# Substitutions in a nanobody against Cerasicoccus thioredoxin

Target, thioredoxin from Cerasicoccus: MSALTIVTKDTYATEVEQASQLVVIDFFSPWCMPCKAMEPVLDEIAAERADQVKIVKVDASAEPDLAAKFGIRGAPTFVALRNGEKVDMLIGAKPKQAMLDWIDSADL

Starting nanobody binder, numbered sequentially like the target: QVQLVESGGGLVRPGGSLRLSCAASGSISSFNSMGWYRQAPGKQRELVARIDSKGRTKYADSVKGRFTISRDNAKNAVYLQMNSLKPEDTAVYYCNAIRVGEDVYAYWGQGTQVTVSS

Predicted starting complex, target first:
Amino acid sequence: MSALTIVTKDTYATEVEQASQLVVIDFFSPWCMPCKAMEPVLDEIAAERADQVKIVKVDASAEPDLAAKFGIRGAPTFVALRNGEKVDMLIGAKPKQAMLDWIDSADL
Amino acid sequence: QVQLVESGGGLVRPGGSLRLSCAASGSISSFNSMGWYRQAPGKQRELVARIDSKGRTKYADSVKGRFTISRDNAKNAVYLQMNSLKPEDTAVYYCNAIRVGEDVYAYWGQGTQVTVSS
């Protein structure tokens, strides 16, 4: 079970737009096995990089308007944002080091 | 195949300046971001500065106001202008480039020594 916050349309402004650090959204779906495999990876990164990045999750099946906003077509898809503006997007499950490298490239 | 080639390191007195350069060799490829890291003996590698293809930058607090990162997208090159150098800036400086496509690829240079000493 992931320790990361699940964000909805009602909490999106507070959790994502008002955050001062880089935000990474994990768009997942409940039946997605690669999404489940990413949970421990993302929990580790969130713990190790808490001062760099805030990682949150959105259930794409429960939040179709949020998914449509970013053109989400498959799960998992990761979107990096700063001050509510998209910086980059990464499609598909990735190894931990690839996620760390991607976060570093997006954290600007 | 991509190789990052670094230059510009050396020995300099406190208060001096150096300019580091790093260029990609091999096939011409666009990088999402490029940057500089440093590692002093007995310490962990730390970020110095990064820059993306749109010119957005991030600096370590310890170098803000003294160092300037810049980039030439056409040459896939990144530069670090280091002013007002201090002994604590002594380290091996590494060039890094990240390309994001279907996968994420990270490339590292071999490093160039910067020594700030009387």
């Amino acid at each position: 079970m992931s320790a990361l916050t699940i964000v909805t349309k009602d909490t999106y402004a507070t959790e994502v737009e008002q955050a001062s650090q880089l935000v990474v959204i994990d768009f997942f779906s409940p039946w997605c096995m690669p999404c489940k495999a990413m949970e421990p990876v993302l929990d580790e990164i969130a713990a190790e990089r808490a001062d760099q990045v805030k990682i949150v999750k959105v259930d794409a099946s429960a939040e179709p308007d949020l998914a449509a906003k970013f053109g989400i077509r498959g799960a998992p898809t990761f979107v990096a944002l700063r001050n509510g503006e998209k910086v980059d997007m990464l499609i598909g499950a990735k190894p931990k080091q690839a996620m760390l490298d991607w976060i570093d490239s997006a954290d600007l | 195949q991509v190789q990052l080639v670094e230059s510009g390191g050396g020995l300099v007195r406190p208060g001096g300046s150096l300019r580091l350069s790093c260029a990609a060799s091999g096939s011409i490829s666009s990088f999402n971001s490029m940057g500089w890291y440093r590692q002093a003996p007995g310490k962990q590698r730390e970020l110095v500065a990064r820059i993306d293809s749109k010119g957005r930058t991030k600096y370590a607090d310890s170098v803000k106001g003294r160092f300037t990162i810049s980039r030439d997208n056409a040459k896939n090159a990144v530069y670090l202008q280091m002013n007002s150098l201090k002994p604590e800036d002594t380290a091996v400086y590494y060039c890094n480039a990240i390309r994001v496509g279907e996968d994420v690829y990270a490339y590292w240079g071999q490093g160039t020594q910067v020594t700030v000493s009387s």

These binders were never made or assayed, so every structure and outcome is a computed prediction.

## Design 1: Ile51→Val, Ile98→Met

Binder Ile51 in CDR2 grazed target Leu108, while Ile98 in CDR3 lay against the target's helical Asp101 and Ser105. With these substitutions, predicted association was strongly disfavored relative to the starting incumbent. No reliable binding arrangement emerged, leaving the cause unresolved.

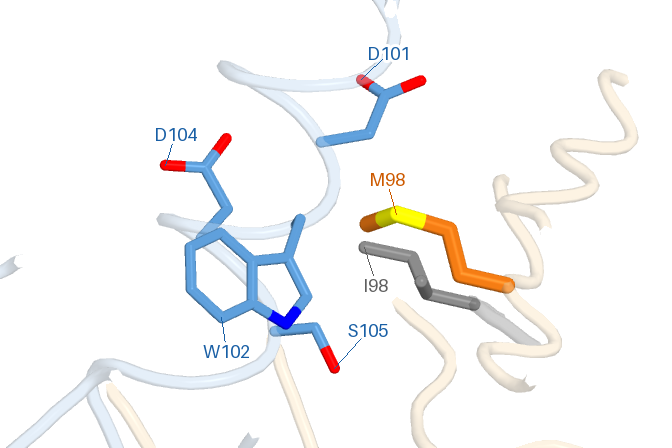
Ile98→Met near target Asp101 and Ser105, with the old side chain gray, the new one orange and target residues blue. Dashes in these pictures mark polar contacts in a single prediction; the description keeps to bonds found in a majority of the models.

## Design 2: Ser33→Thr, Asp52→Met, Ala106→Leu

Binder Ser33 (CDR1), Asp52 (CDR2) and Ala106 (CDR3) touched target Ser105, Leu108 and Asp101, respectively. Once substituted, the binder was expected to hold the target far more weakly. It could not be placed with confidence; leucine may have been a poor neighbor for the target's carboxylate.

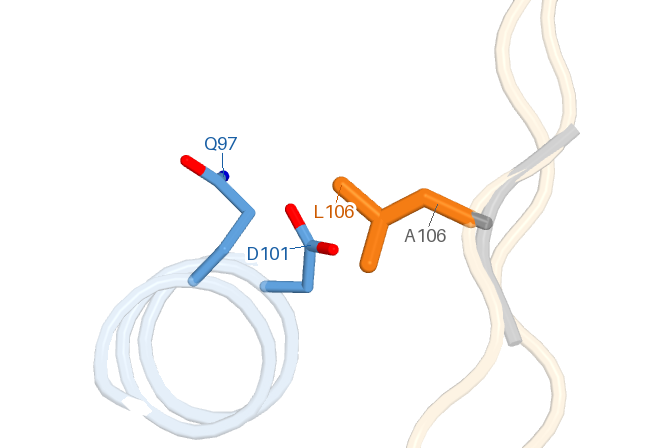
Ala106→Leu, overlaid on the earlier pose, with target Gln97 and Asp101.

## Design 3: Arg56→Trp, Glu102→Asp

Binder Arg56 in CDR2 brushed target Val87 and Leu108, and the backbone of Glu102 in CDR3 hydrogen-bonded to target Lys94. The pair appeared beneficial to modelled binding and became part of the incumbent. Trp56 only skimmed target Leu108 and Asp102 kept the backbone bond, so the contacts did not explain the gain.

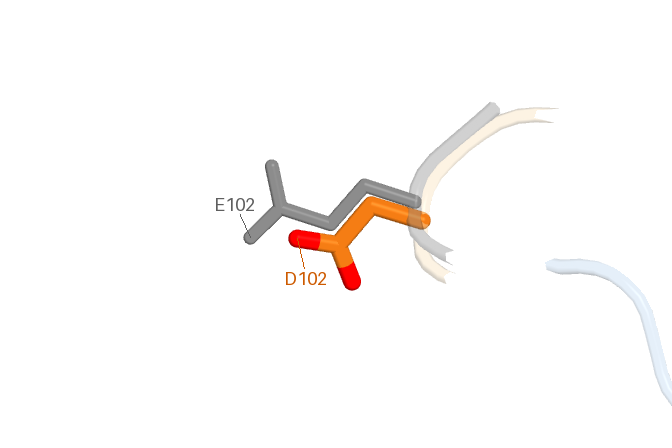
Glu102→Asp, with no target residue near enough to be drawn.

## Design 4: Arg50→Val, Val100→Lys, Val104→Phe

Binder Arg50 in CDR2 met target Asp104. In CDR3, Val100 rested on target Trp102, and Val104 nestled among target Leu90, Ala98, Asp101 and Trp102. With these substitutions, predicted affinity fell sharply. No dependable complex resulted, perhaps because a positive charge left an acidic surface while charge and bulk entered a largely nonpolar patch.

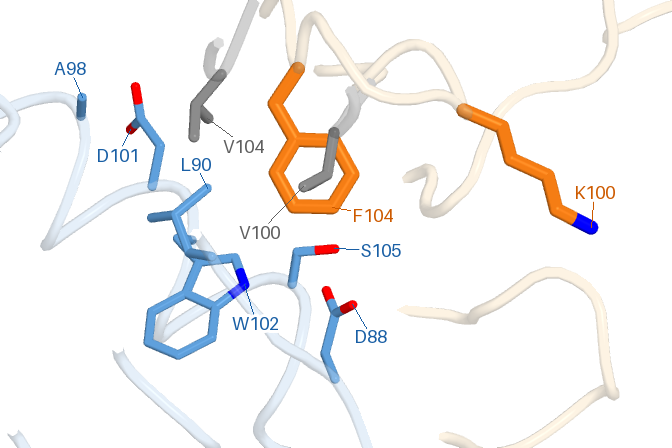
Val104→Phe and Val100→Lys, overlaid on the earlier pose, near target Leu90, Ala98 and Trp102.

## Design 5: Asp103→Glu, Val104→Ile

Binder Asp103 formed a salt bridge with target Lys94, next to Val104 in its nonpolar patch. By the model's reckoning, the variant was a much weaker binder than the incumbent. Glu103 lost the bridge, and Ile104 traded target Asp101 for Lys94. Lengthening both side chains may have unseated the loop.

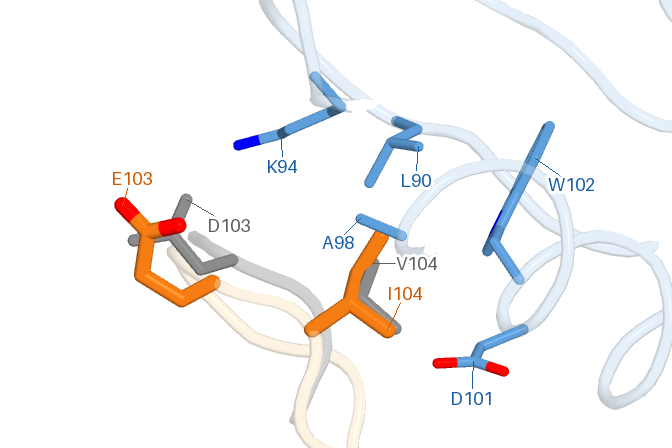
Val104→Ile and Asp103→Glu near target Leu90, Lys94 and Trp102.

## Design 6: Ser33→Trp, Thr57→Val

Binder Ser33 lightly touched target Ser105 and Leu108, and Thr57 in CDR2 grazed that same leucine. Introduced together, the substitutions severely compromised predicted affinity. The binder's position became uncertain, possibly because an indole ring needed more room than serine had left.

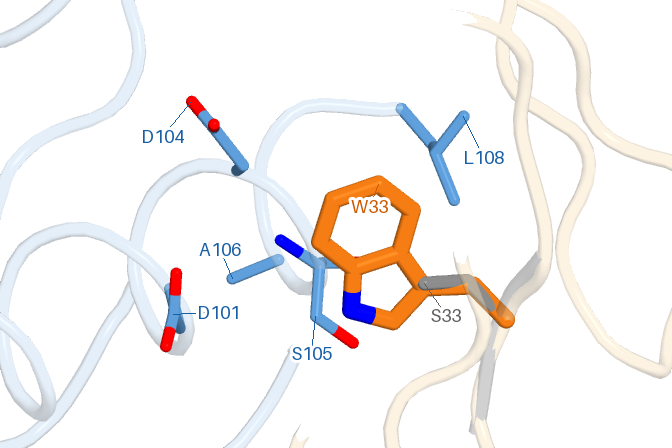
Ser33→Trp, overlaid on the earlier pose, near target Ser105 and Leu108.

## Design 7: Asp102→Asn, Ala106→Arg

Binder Asp102 bonded to target Lys94 through its backbone, and Ala106 scarcely reached target Asp101. For this variant, predicted association was favored over the incumbent, which it replaced.

Asn102 kept the backbone bond, while Arg106 formed salt bridges with target Asp101 and Asp104. Binder Arg50 also gained a bridge to target Asp104 and hydrogen bonds to the backbones of target Asp104 and Asp107. Charge complementarity probably helped, although neither substitution was tried alone.

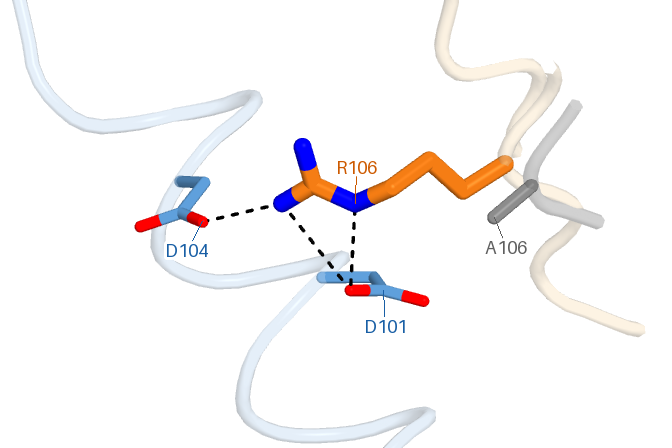
Ala106→Arg with target Asp101 and Asp104.

## Design 8: Thr57→Trp, Val104→Arg, Arg106→Tyr

Binder Thr57 skimmed target Leu108, Val104 occupied the nonpolar patch, and Arg106 bridged the target's helical aspartates. The substituted binder was expected to grip the target much more weakly. No credible arrangement was found. Tyrosine cannot form salt bridges, and arginine may have been costly to bury beside target Leu90 and Trp102.

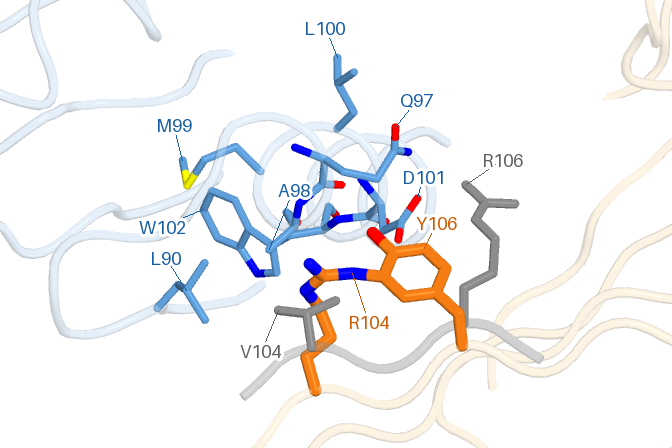
Val104→Arg and Arg106→Tyr, overlaid on the earlier pose, near target Leu90, Asp101 and Trp102.

## Design 9: Ile98→Phe, Val104→Lys, Arg106→Tyr

Binder Ile98 contacted target Asp101 and Ser105, with Val104 and Arg106 placed as before. This set appeared highly detrimental to modelled binding. Again the binder found no settled position, plausibly because charge had moved from an acidic site to a nonpolar one.

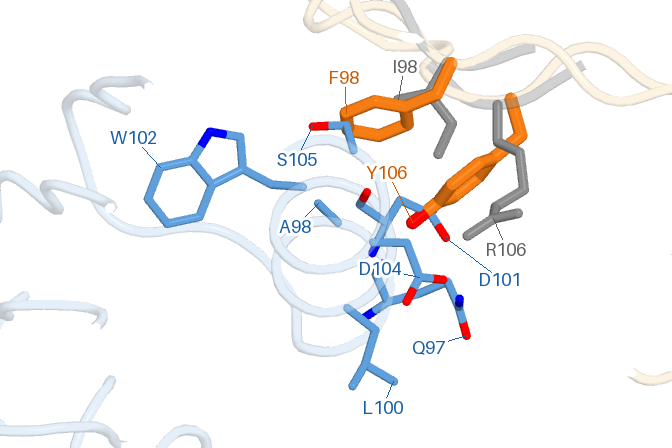
Arg106→Tyr and Ile98→Phe, overlaid on the earlier pose, near target Asp101, Asp104 and Ser105.

## Design 10: Ser33→Thr, Asp52→Asn, Asn102→Glu

Binder Ser33 lay against target Ser105, Asp52 against target Leu108, and Asn102 made the backbone bond to target Lys94. With these substitutions, predicted affinity rose, and the design became the incumbent.

Thr33 added a hydrogen bond to the backbone of target Ser105, while Asn52 and Glu102 preserved their contacts. Binder Trp56 settled onto target Val87, and Ile98 left target Asp101. The new bond and the removal of a negative charge near the target's acidic tail may both have helped. Thr33 had also featured in design 2, a reminder that grouped substitutions cannot be judged singly.

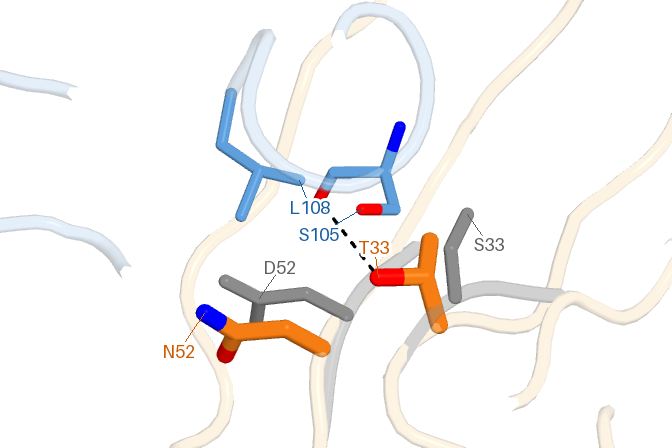
Ser33→Thr and Asp52→Asn with target Ser105 and Leu108.

## Design 11: Gly101→Ala, Asp103→Gly

In CDR3, binder Gly101 grazed target Leu90, and Asp103 by now only brushed target Lys94. The model rated the variant about as good a binder as the incumbent, which was retained. Neither new residue held a lasting target contact, suggesting that these positions contributed little here.

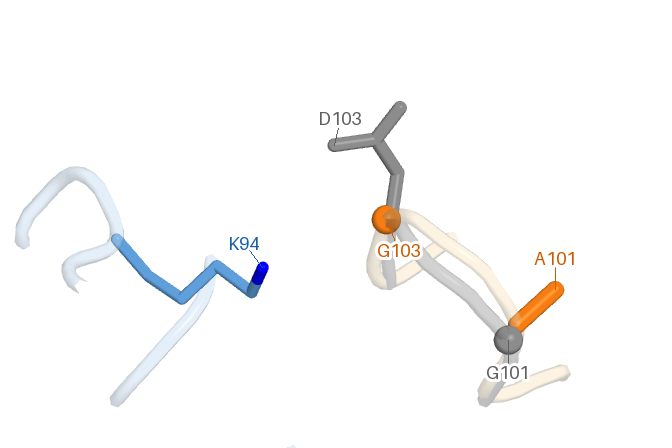
Gly101→Ala and Asp103→Gly with target Lys94.

## Design 12: Asn32→Gln, Val104→Leu

Binder Asn32 in CDR1 just reached target Asp88, and Val104 sat in its usual patch. Introducing the pair greatly reduced computed affinity. Gln32 brushed target Asp88 and Ser105, while Leu104 kept the nonpolar contacts but lost target Asp101. Shape may therefore have mattered as well as hydrophobicity.

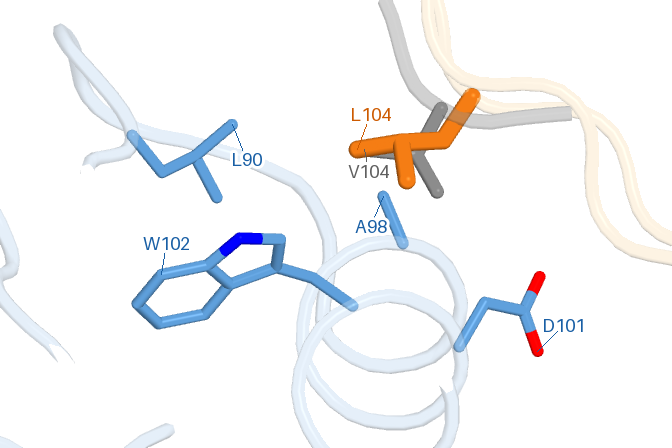
Val104→Leu among target Leu90, Ala98, Asp101 and Trp102.

## Design 13: Thr33→His, Trp56→Tyr, Asp103→Leu

Binder Thr33 hydrogen-bonded to target Ser105, Trp56 covered target Glu85, Val87 and Leu108, and Asp103 grazed target Lys94. For this variant, predicted association was heavily disfavored relative to the incumbent. No trustworthy complex formed; histidine may have crowded position 33, or tyrosine covered too little surface.

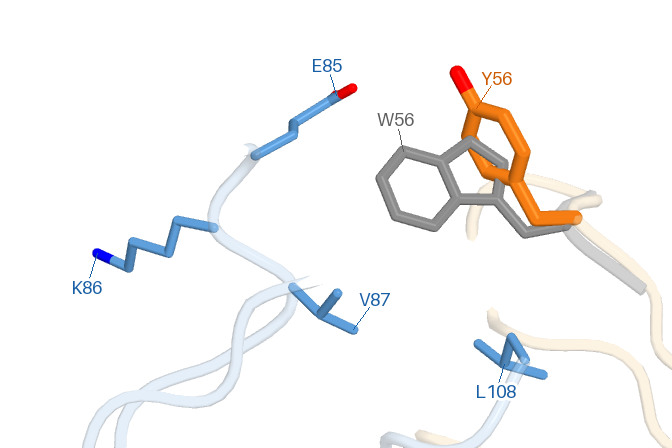
Trp56→Tyr, overlaid on the earlier pose, near target Glu85, Val87 and Leu108.

## Design 14: Val100→Asn, Val104→Ile

Binder Val100 and Val104 both leaned on target Trp102. With both replaced, the target was expected to be held more weakly. Asn100 exchanged that contact for hydrogen bonds to target Asp88 and Ser105, and Ile104 lost target Leu90. The polar gains apparently did not repay the lost nonpolar packing.

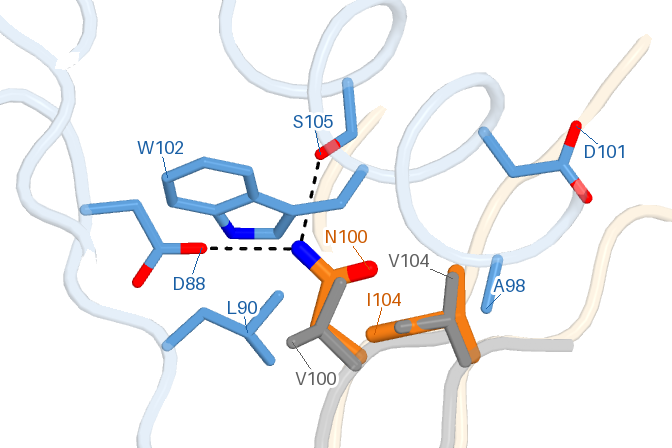
Val104→Ile and Val100→Asn near target Asp88, Leu90, Trp102 and Ser105.

## Design 15: Lys58→Arg, Ile98→Tyr, Glu102→Arg

Binder Lys58 in CDR2 formed a salt bridge with target Asp107 and touched Leu108, close to the target's like-charged Arg82. Binder Ile98 met target Asp104 and Ser105, and Glu102 made its backbone bond. The substitutions appeared inconsequential for modelled binding, and the incumbent stayed.

Arg58 and Arg102 preserved their predecessors' contacts, and Tyr98 touched target Asp101 and Ser105. Binder Arg106 lost target Asp104 and Arg50 lost target Leu108, losses that were either minor or offset.

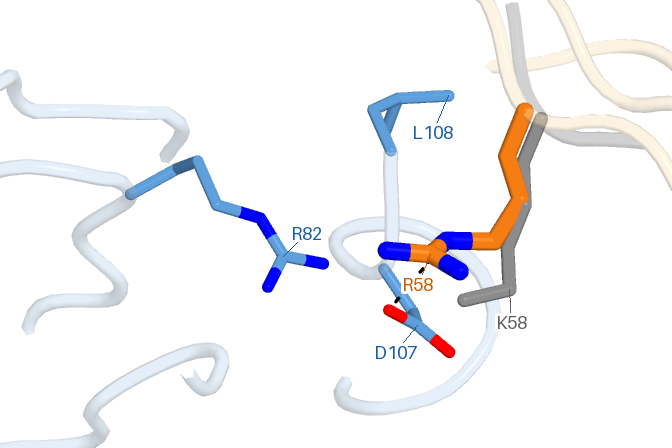
Lys58→Arg with target Arg82, Asp107 and Leu108.

## Design 16: Lys58→His, Arg106→Lys

Binder Lys58 paired with target Asp107, and Arg106 with target Asp101 and Asp104. With these substitutions, predicted affinity dropped steeply. The model could not position the binder reliably. Histidine is mostly uncharged, and lysine lacks arginine's broad guanidinium group, so either might have weakened the pairing.

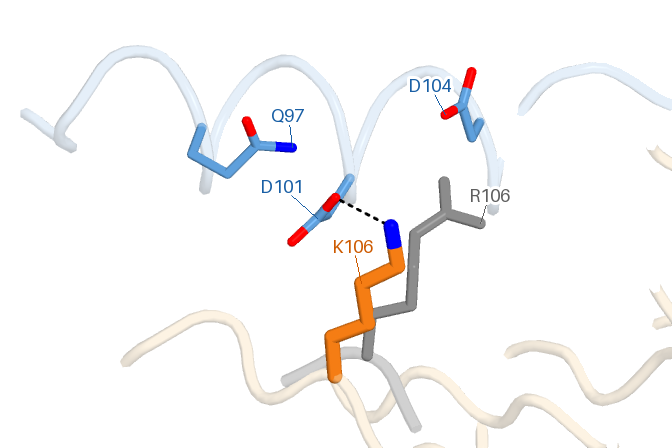
Arg106→Lys near target Gln97, Asp101 and Asp104.

## What the predictions favor

The best binder was design 10, predicted to bind far better than the start through a confidently modelled interface. It carried Ser33→Thr, Asp52→Asn, Arg56→Trp and Ala106→Arg, with position 102 back at glutamate.

Final sequence: QVQLVESGGGLVRPGGSLRLSCAASGSISSFNTMGWYRQAPGKQRELVARINSKGWTKYADSVKGRFTISRDNAKNAVYLQMNSLKPEDTAVYYCNAIRVGEDVYRYWGQGTQVTVSS

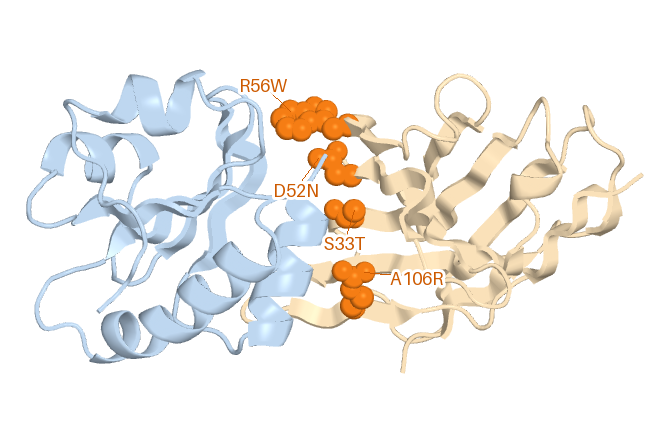
The final complex, with the target pale blue, the binder pale orange and side chains that differ from the start as orange spheres.

The predictions favored positive charge facing target Asp101, Asp104 and Asp107: arginine at binder positions 50 and 106, and lysine or arginine at 58. They also favored compact valines at binder positions 100 and 104 against the target patch around Trp102. Along the target's last residues, the preferred binder set was a small hydrogen-bonding Thr33, a neutral Asn52 and a broad Trp56 reaching to target Val87.

Binder position 102 bonded through its backbone and accepted acidic, neutral or basic side chains, while position 98 accommodated isoleucine or tyrosine against the target's helix. Although no substitution was tried alone, the predictions argued against rings at binder position 33, removal of the positive charges, and replacement of Val104, since every design that altered it fared worse.